# Fitting a minibinder to a CENP-V/GFA domain protein

This site on a CENP-V/GFA domain-containing protein from Pseudomonadota poses a mixed chemical problem. Greasy side chains sit among acidic ones and stretches of loop, so a binder has to cover nonpolar surface while accommodating groups that would otherwise bond with water.

The target: MATAVIECTCGKCAITLADGTAKLKFQCGCEDCRQALQYSHSHGGVQPDPLPELYYMSSDIVEVQGKEFMKAFQLRDEDPDILGMSTRIYCTECYSIIGVDHPIYEDNVFLNFPKHCKNGGDLSAPLTAYVNMIDYTEEIGPLPTEEIPLFTTGRFQQELDRIFDIPVVADTFKPRETPLEGITLSKLIQDLGPVTILGLDKGSDLN

The starting minibinder: MTLEEIYAIEDLDDRGKAMLAYMQENGIDLSETAKALEKILKEYEDELDEETFLFLFYTLVHIRRAQ

Computed backbone of the complex, before any changes:
């Protein structure tokens, strides 16, 4: 396994992963990803892709650099029983989002948006699915014409069953088989102190 | 294929494909239908049962890909 560095755009903060090989790639149409990337952009971050690529990385962080430039946010004060309990760690200087954690990941993995920071990992994982596509309306952009599976919300059991029938998805979310060597992204976020709640309503457009 | 036959299709992605073909054969305005479906899915997301939601969603997907 090769280590990898995920660095903010300005270079002031970074995390080093014990295993820099991405496990799974989706493209995500969800409103929450769009709002988070738009928030980053409104503070000088990279202009968001309307259908961002996201990768699941192993949550085993062996080094943290520039921790004083890291904070975390949530889009809104969310009920833990509802989608959108994502916590996003970012650089306070360039507003690059470094990673996204969620309780459903159970500390095995976290999300990264490589076009919105500097991910030095192995990102050769092929696109497995388009997810959360109910939020990706015609106004936002054209649908992909590829024969890659497309899923709506992730809330319906029938869809969850179909998604987890894909072997790489099941393998990505299964419990870790070896002991944790570093810290998880969840632990890093906890160490940063209070999480900022942005208070952005569903359906709001920051632009 | 008749609407009754379409609604008997169990796989909702296939049902959506069949619905697109039905609309094309009957000269239904795909652009206006896509707009209506997006509105319905947003407005009634919490009220529609899973089968109906997914059928409408996959119908919308097939319409959008055909355009």
């Amino acid at each position: 396994m090769a280590t990898a560095v995920i660095e903010c755009t300005c270079g002031k903060c970074a995390i080093t992963l014990a295993d820099g090989t991405a496990k799974l790639k989706f493209q995500c149409g969800c409103e929450d990803c769009r709002q988070a990337l738009q928030y980053s952009h409104s503070h000088g971050g990279v202009q968001p892709d309307p259908l961002p690529e996201l990768y699941y990385m192993s949550s085993d962080i062996v080094e943290v650099q520039g921790k004083e430039f890291m904070k975390a946010f949530q889009l809104r004060d969310e009920d833990p029983d509802i989608l959108g309990m994502s916590t996003r760690i970012y650089c306070t200087e360039c507003y690059s989002i470094i990673g996204v954690d969620h309780p459903i990941y159970e500390d095995n993995v976290f999300l990264n948006f490589p076009k919105h920071c500097k991910n030095g990992g192995d990102l050769s994982a092929p696109l497995t699915a388009y997810v959360n596509m109910i939020d990706y309306t015609e106004e936002i952009g054209p649908l992909p014409t590829e024969e890659i599976p497309l899923f709506t919300t992730g809330r319906f059991q029938q869809e969850l069953d179909r998604i987890f029938d894909i072997p790489v998805v099941a393998d990505t979310f299964k419990p870790r088989e070896t002991p944790l060597e570093g810290i998880t992204l969840s632990k890093l976020i906890q160490d940063l102190g209070p999480v900022t709640i942005l208070g952005l309503d569903k359906g709001s457009d920051l632009n | 294929m008749t609407l009754e036959e379409i609604y008997a299709i169990e796989d909702l992605d296939d049902r959506g494909k069949a619905m697109l073909a039905y609309m094309q054969e009957n000269g239904i305005d795909l652009s206006e239908t896509a707009k209506a479906l997006e509105k319905i899915l947003k407005e009634y997301e919490d009220e529609l049962d899973e089968e109906t939601f997914l059928f409408l969603f996959y119908t919308l997907v097939h319409i959008r890909r055909a355009q």

The binder has 67 residues, and every residue numbered above that belongs to the target. All structures and outcomes here are computed, not measured. Each round makes substitutions in the working design, the best one so far.

## Helix 4 and the target loop

Q: Binder R64, on helix 4, hydrogen-bonds to the target backbone at Y136, T137 and G141, and rests against T137, E138 and L143. How does R64→E affect complex formation?

A: It is predicted to be strongly disfavoured, and no reliable pose emerges. Glutamate cannot donate those hydrogen bonds, and E138 probably repels it.

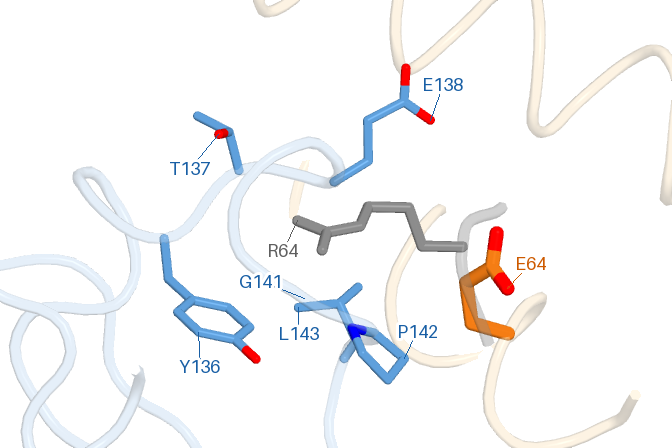
R64→E beside target Y136, T137, E138 and G141, with the old side chain gray, the new one orange and target residues blue. Throughout, dashed lines are the polar contacts of just the one model drawn; the discussion ignores those that don't recur across predictions.

Q: F53 contacts I134, T152 and F156, V61 touches L143, and R64 holds the loop. What do F53→Y, V61→F and R64→E together do to affinity?

A: They lower predicted affinity. Y53 keeps I134 and F156, F61 reaches P144 and L150, and E64 sits near the like-charged E138. E64 is the likely culprit, given its effect alone.

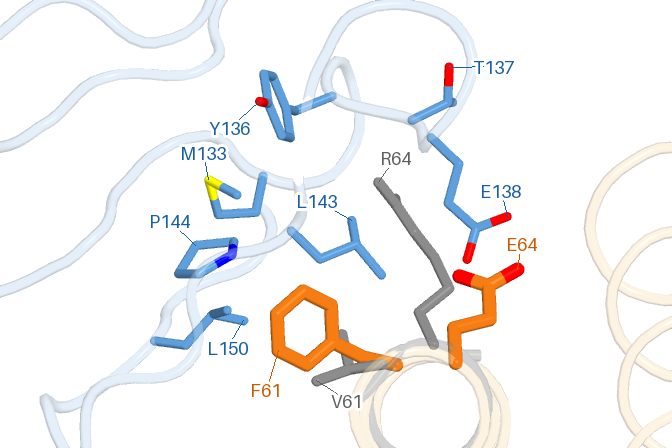
R64→E and V61→F near target E138, L143, P144 and L150.

## Across helices 3 and 4

Q: Binder E38, on helix 3, touches T137 and bonds to the backbone of E138, close to its negative charge. True or false: E38→R favours binding.

A: False; predicted binding is about the same, so E38 stays. R38 forms a salt bridge with E138, but the lost backbone bond may offset it.

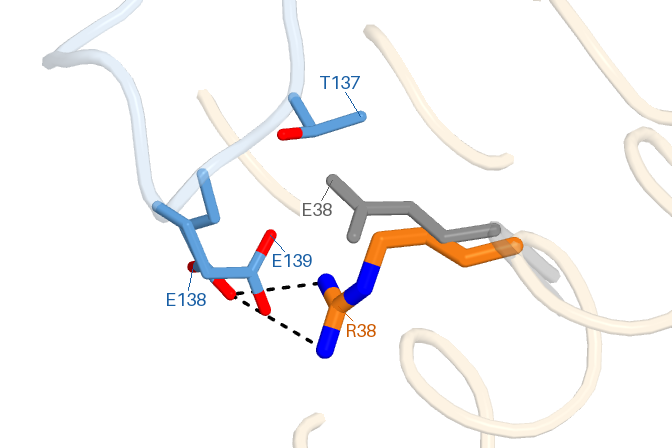
E38→R beside target T137, E138 and E139.

Q: Y58, on helix 4, hydrogen-bonds to the backbone of target L150. Which binds more strongly, Y58→F or the working design?

A: Neither; they look equivalent in the prediction, and Y58 stays. F58 only grazes L150 and R162, suggesting that the hydroxyl adds little.

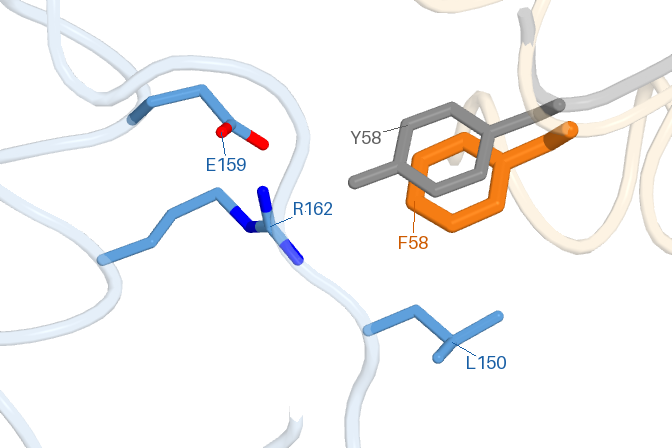
Y58→F near target L150, E159 and R162.

Q: R64→K keeps a positive charge where arginine bonds to the loop backbone. What happens to complex formation?

A: It is predicted to be disfavoured, with the binder's placement uncertain. Charge alone seems insufficient: arginine's broad guanidinium group can span backbone carbonyls in a way lysine's single amine cannot.

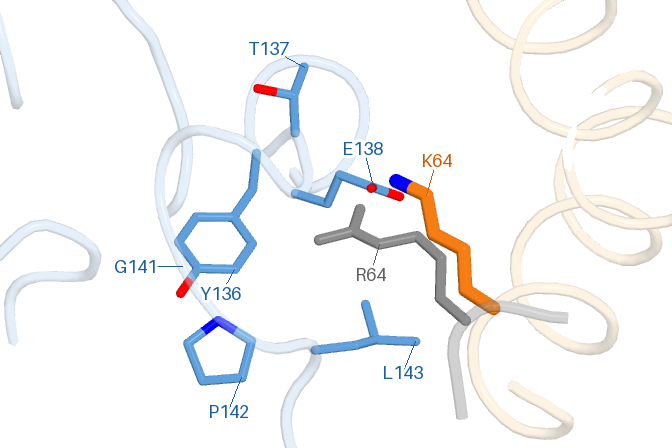
R64→K beside target Y136, T137, E138 and G141.

Q: L41, on helix 3, leans on target I134. What does L41→E do to affinity?

A: It leaves computed affinity about unchanged and is not kept. E41 finds no lasting partner, while binder E50 gains a bond to the Q157 backbone. The leucine contact appears dispensable.

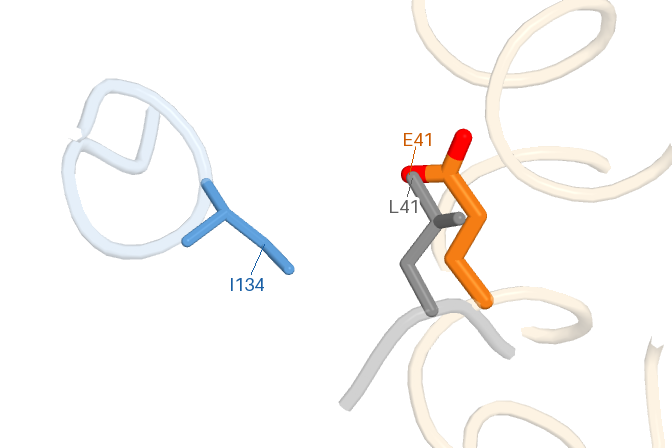
L41→E beside target I134.

Q: L12 brushes Q158, F57 lies against M133, I134 and T152, and R64 bonds to the loop. True or false: combining L12→F, F57→L and R64→K favours binding.

A: False; predicted binding is far weaker, with no dependable pose. R64→K hurts alone, and the other two substitutions cannot be judged separately.

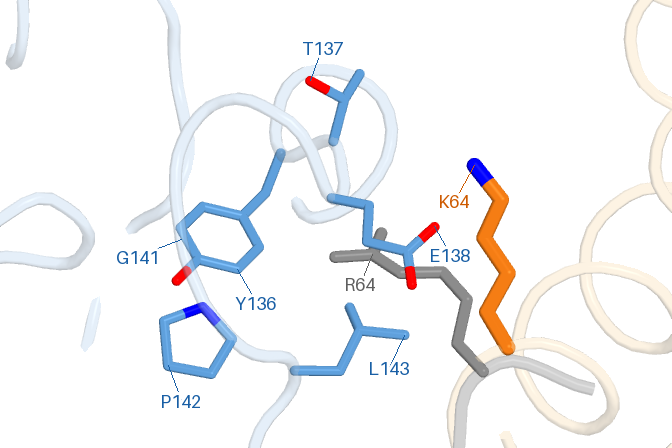
R64→K, from the triple substitution, near target Y136, E138 and G141.

## Helix 2

Q: L12, on helix 2, only just reaches target Q158. Which binds more strongly, L12→N or the working design?

A: The variant is predicted to be stronger and becomes the working design. N12 hydrogen-bonds to Q158, and Y58 settles against E159. A small amide plausibly suits the glutamine better than a hydrocarbon does.

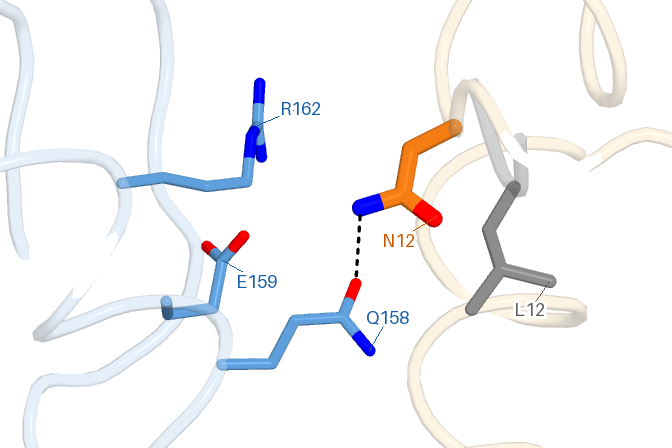
L12→N near target Q158, E159 and R162.

## The face of helix 4

Q: R64 now bonds to the backbone of Y136 and G141 and touches E138 and L143. How does R64→F affect complex formation?

A: It is predicted to be heavily disfavoured. F64 keeps only L143, so bulk apparently cannot replace the hydrogen bonds.

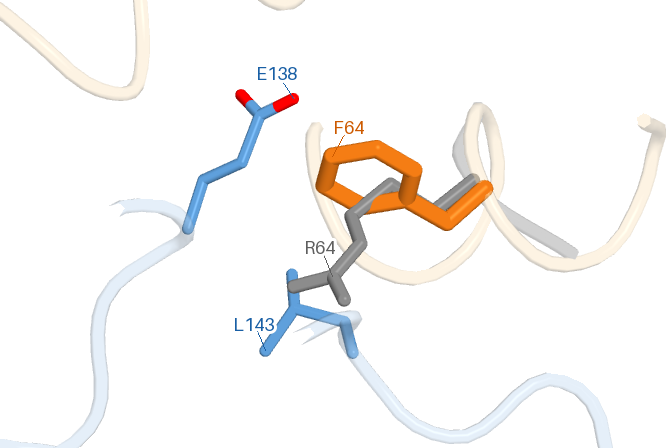
R64→F near target E138 and L143, with the old binder laid onto the new pose.

Q: F57 nestles against M133, I134, L150 and T152. What does F57→Y do to affinity?

A: It lowers modelled affinity. Y57 trades packing against M133 for a bond to its backbone. Burying a hydroxyl in this largely nonpolar patch may cost more than the bond repays.

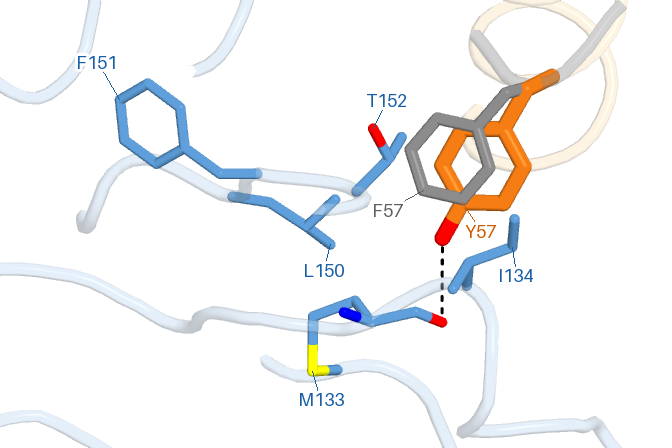
F57→Y among target M133, I134, L150 and T152.

Q: Y58 now hydrogen-bonds to E159, R162 and the L150 backbone. True or false: Y58→E favours binding.

A: False; it is expected to weaken binding. E58 makes no stable contact, and the N12 bond to Q158 disappears. Losing the ring and placing an acid near E159 probably both hurt.

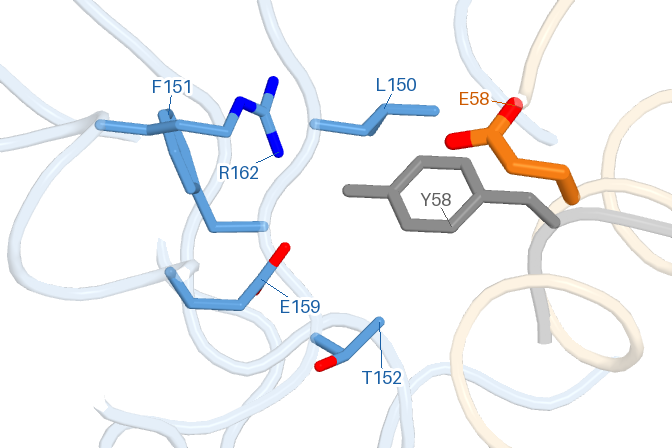
Y58→E near target L150, E159 and R162.

Q: E38 contacts T137 and E138, Y58 bonds to L150, E159 and R162, and V61 touches L143. How does the combination E38→R, Y58→W and V61→T rank against the working design?

A: The variant is stronger in the prediction, and all three substitutions carry forward. R38 forms a salt bridge with E138 and bonds to the I134 backbone, W58 lies against L150, and T61 retains L143. Binder R65 also pairs with E146. This round alone cannot apportion the credit.

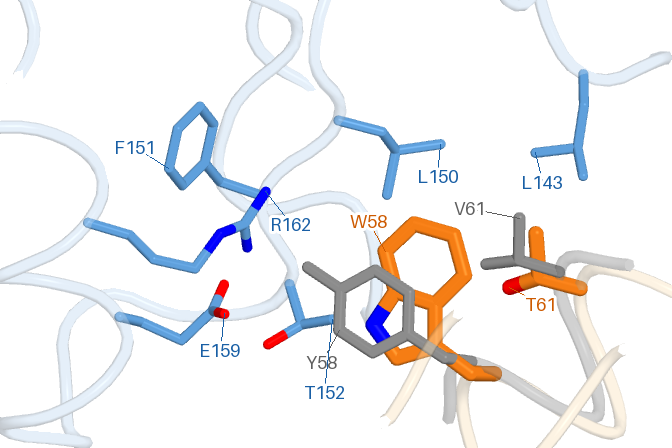
Y58→W and V61→T near target L143, L150, T152 and E159.

Q: F53 now touches I134 and F156. What does F53→I mean for complex formation?

A: It is predicted to be favoured, and I53 joins the working design. It touches only F156, while R64 gains a salt bridge with E138 and loses its T137 backbone bond. The smaller side chain may let the helix settle differently, though the contacts do not clearly explain the gain.

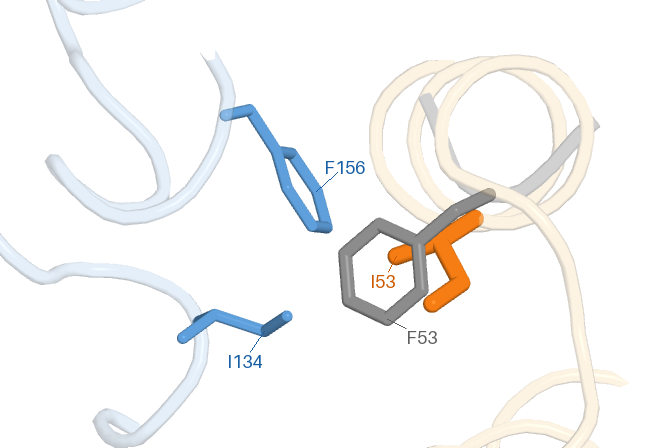
F53→I beside target I134 and F156.

## Around target E138 and L150

Q: Binder R38 touches T137 and pairs with E138. What does R38→M do to affinity?

A: It lowers predicted affinity. M38 rests on E138 but cannot form a salt bridge. Since glutamate and arginine tie in an earlier round, a polar interaction here may matter more than the sign of the charge.

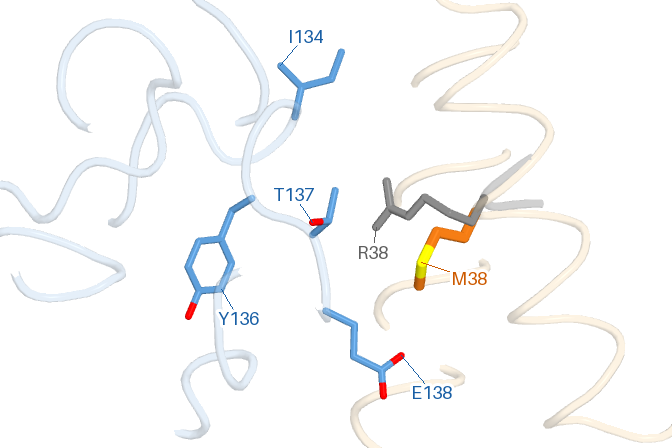
R38→M near target I134, T137 and E138.

Q: W58 lies against L150. True or false: going back with W58→Y favours binding.

A: False; computed binding weakens. Y58 bonds to E159 and the L150 backbone again, but R65 loses its salt bridge with E146. This isolates a benefit from tryptophan, whose larger ring may seat the helix better.

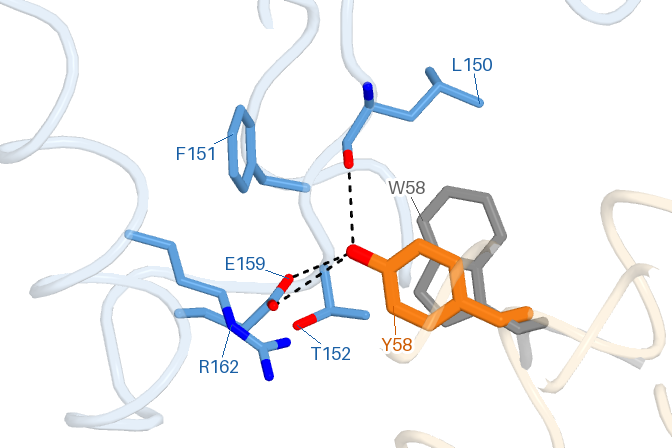
W58→Y near target L150, T152 and E159.

Q: R38 pairs with E138, I53 touches F156, and R65 pairs with E146. Which binds more strongly, the working design or a variant with R38→K, I53→Y and R65→N?

A: The working design, by a wide predicted margin. The variant cannot be placed reliably. Disrupted salt bridges and crowding near F156 are possible causes, but none is isolated.

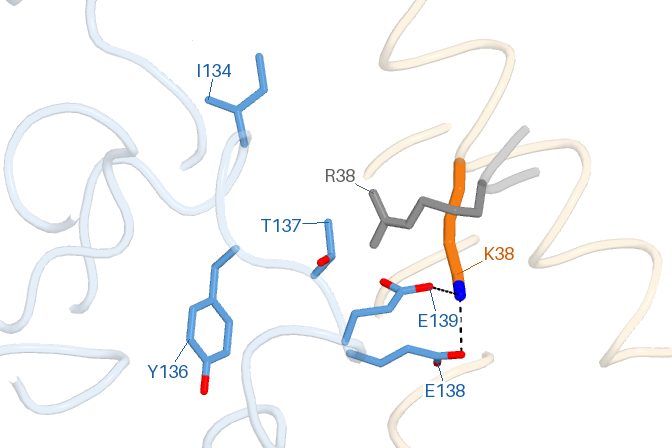
R38→K near target T137, E138 and E139.

Q: L60, on helix 4, makes only glancing contact with E138. How does L60→F affect complex formation?

A: It is predicted to be sharply disfavoured, and no convincing pose is found. The contacts do not explain this, though there may be no room for a ring.

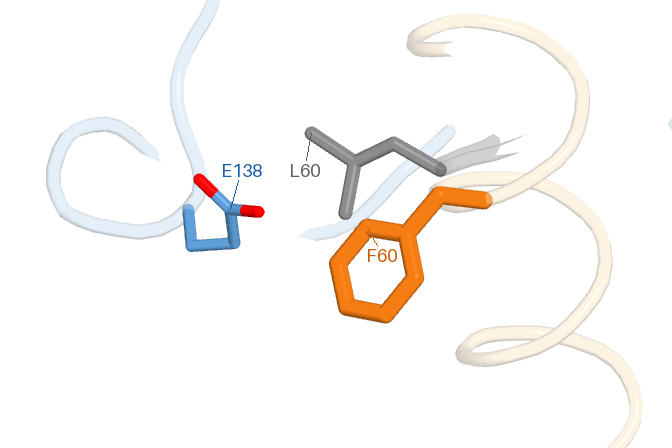
L60→F beside target E138, with the variant laid onto the earlier design's pose.

## The whole interface

The best design carries L12→N, E38→R, F53→I, Y58→W and V61→T, and is predicted to bind far better than the start.

Its sequence: MTLEEIYAIEDNDDRGKAMLAYMQENGIDLSETAKALRKILKEYEDELDEETILFLFWTLTHIRRAQ

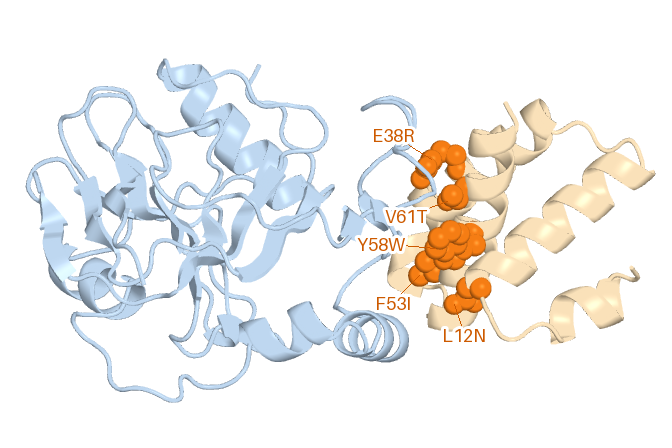
The final complex, with the target pale blue, the binder pale orange and side chains that differ from the start as orange spheres.

The predictions favour an interface carried by binder helix 4. Arginine at 64 bonds to the target's loop backbone, phenylalanine at 57 covers M133 and I134, tryptophan at 58 meets L150, and isoleucine at 53 meets F156, with L54 packing alongside. Around them, the favoured partners are polar: asparagine at 12 for Q158, and arginines at 38 and 65 for E138 and E146, although 65 is never varied alone.

They argue against swapping R64 for an acid, a ring or even lysine, and against a hydroxyl at 57, an acid at 58, methionine at 38 or phenylalanine at 60. On the target's greasy patch, they reward a well-fitting ring over an extra hydrogen bond.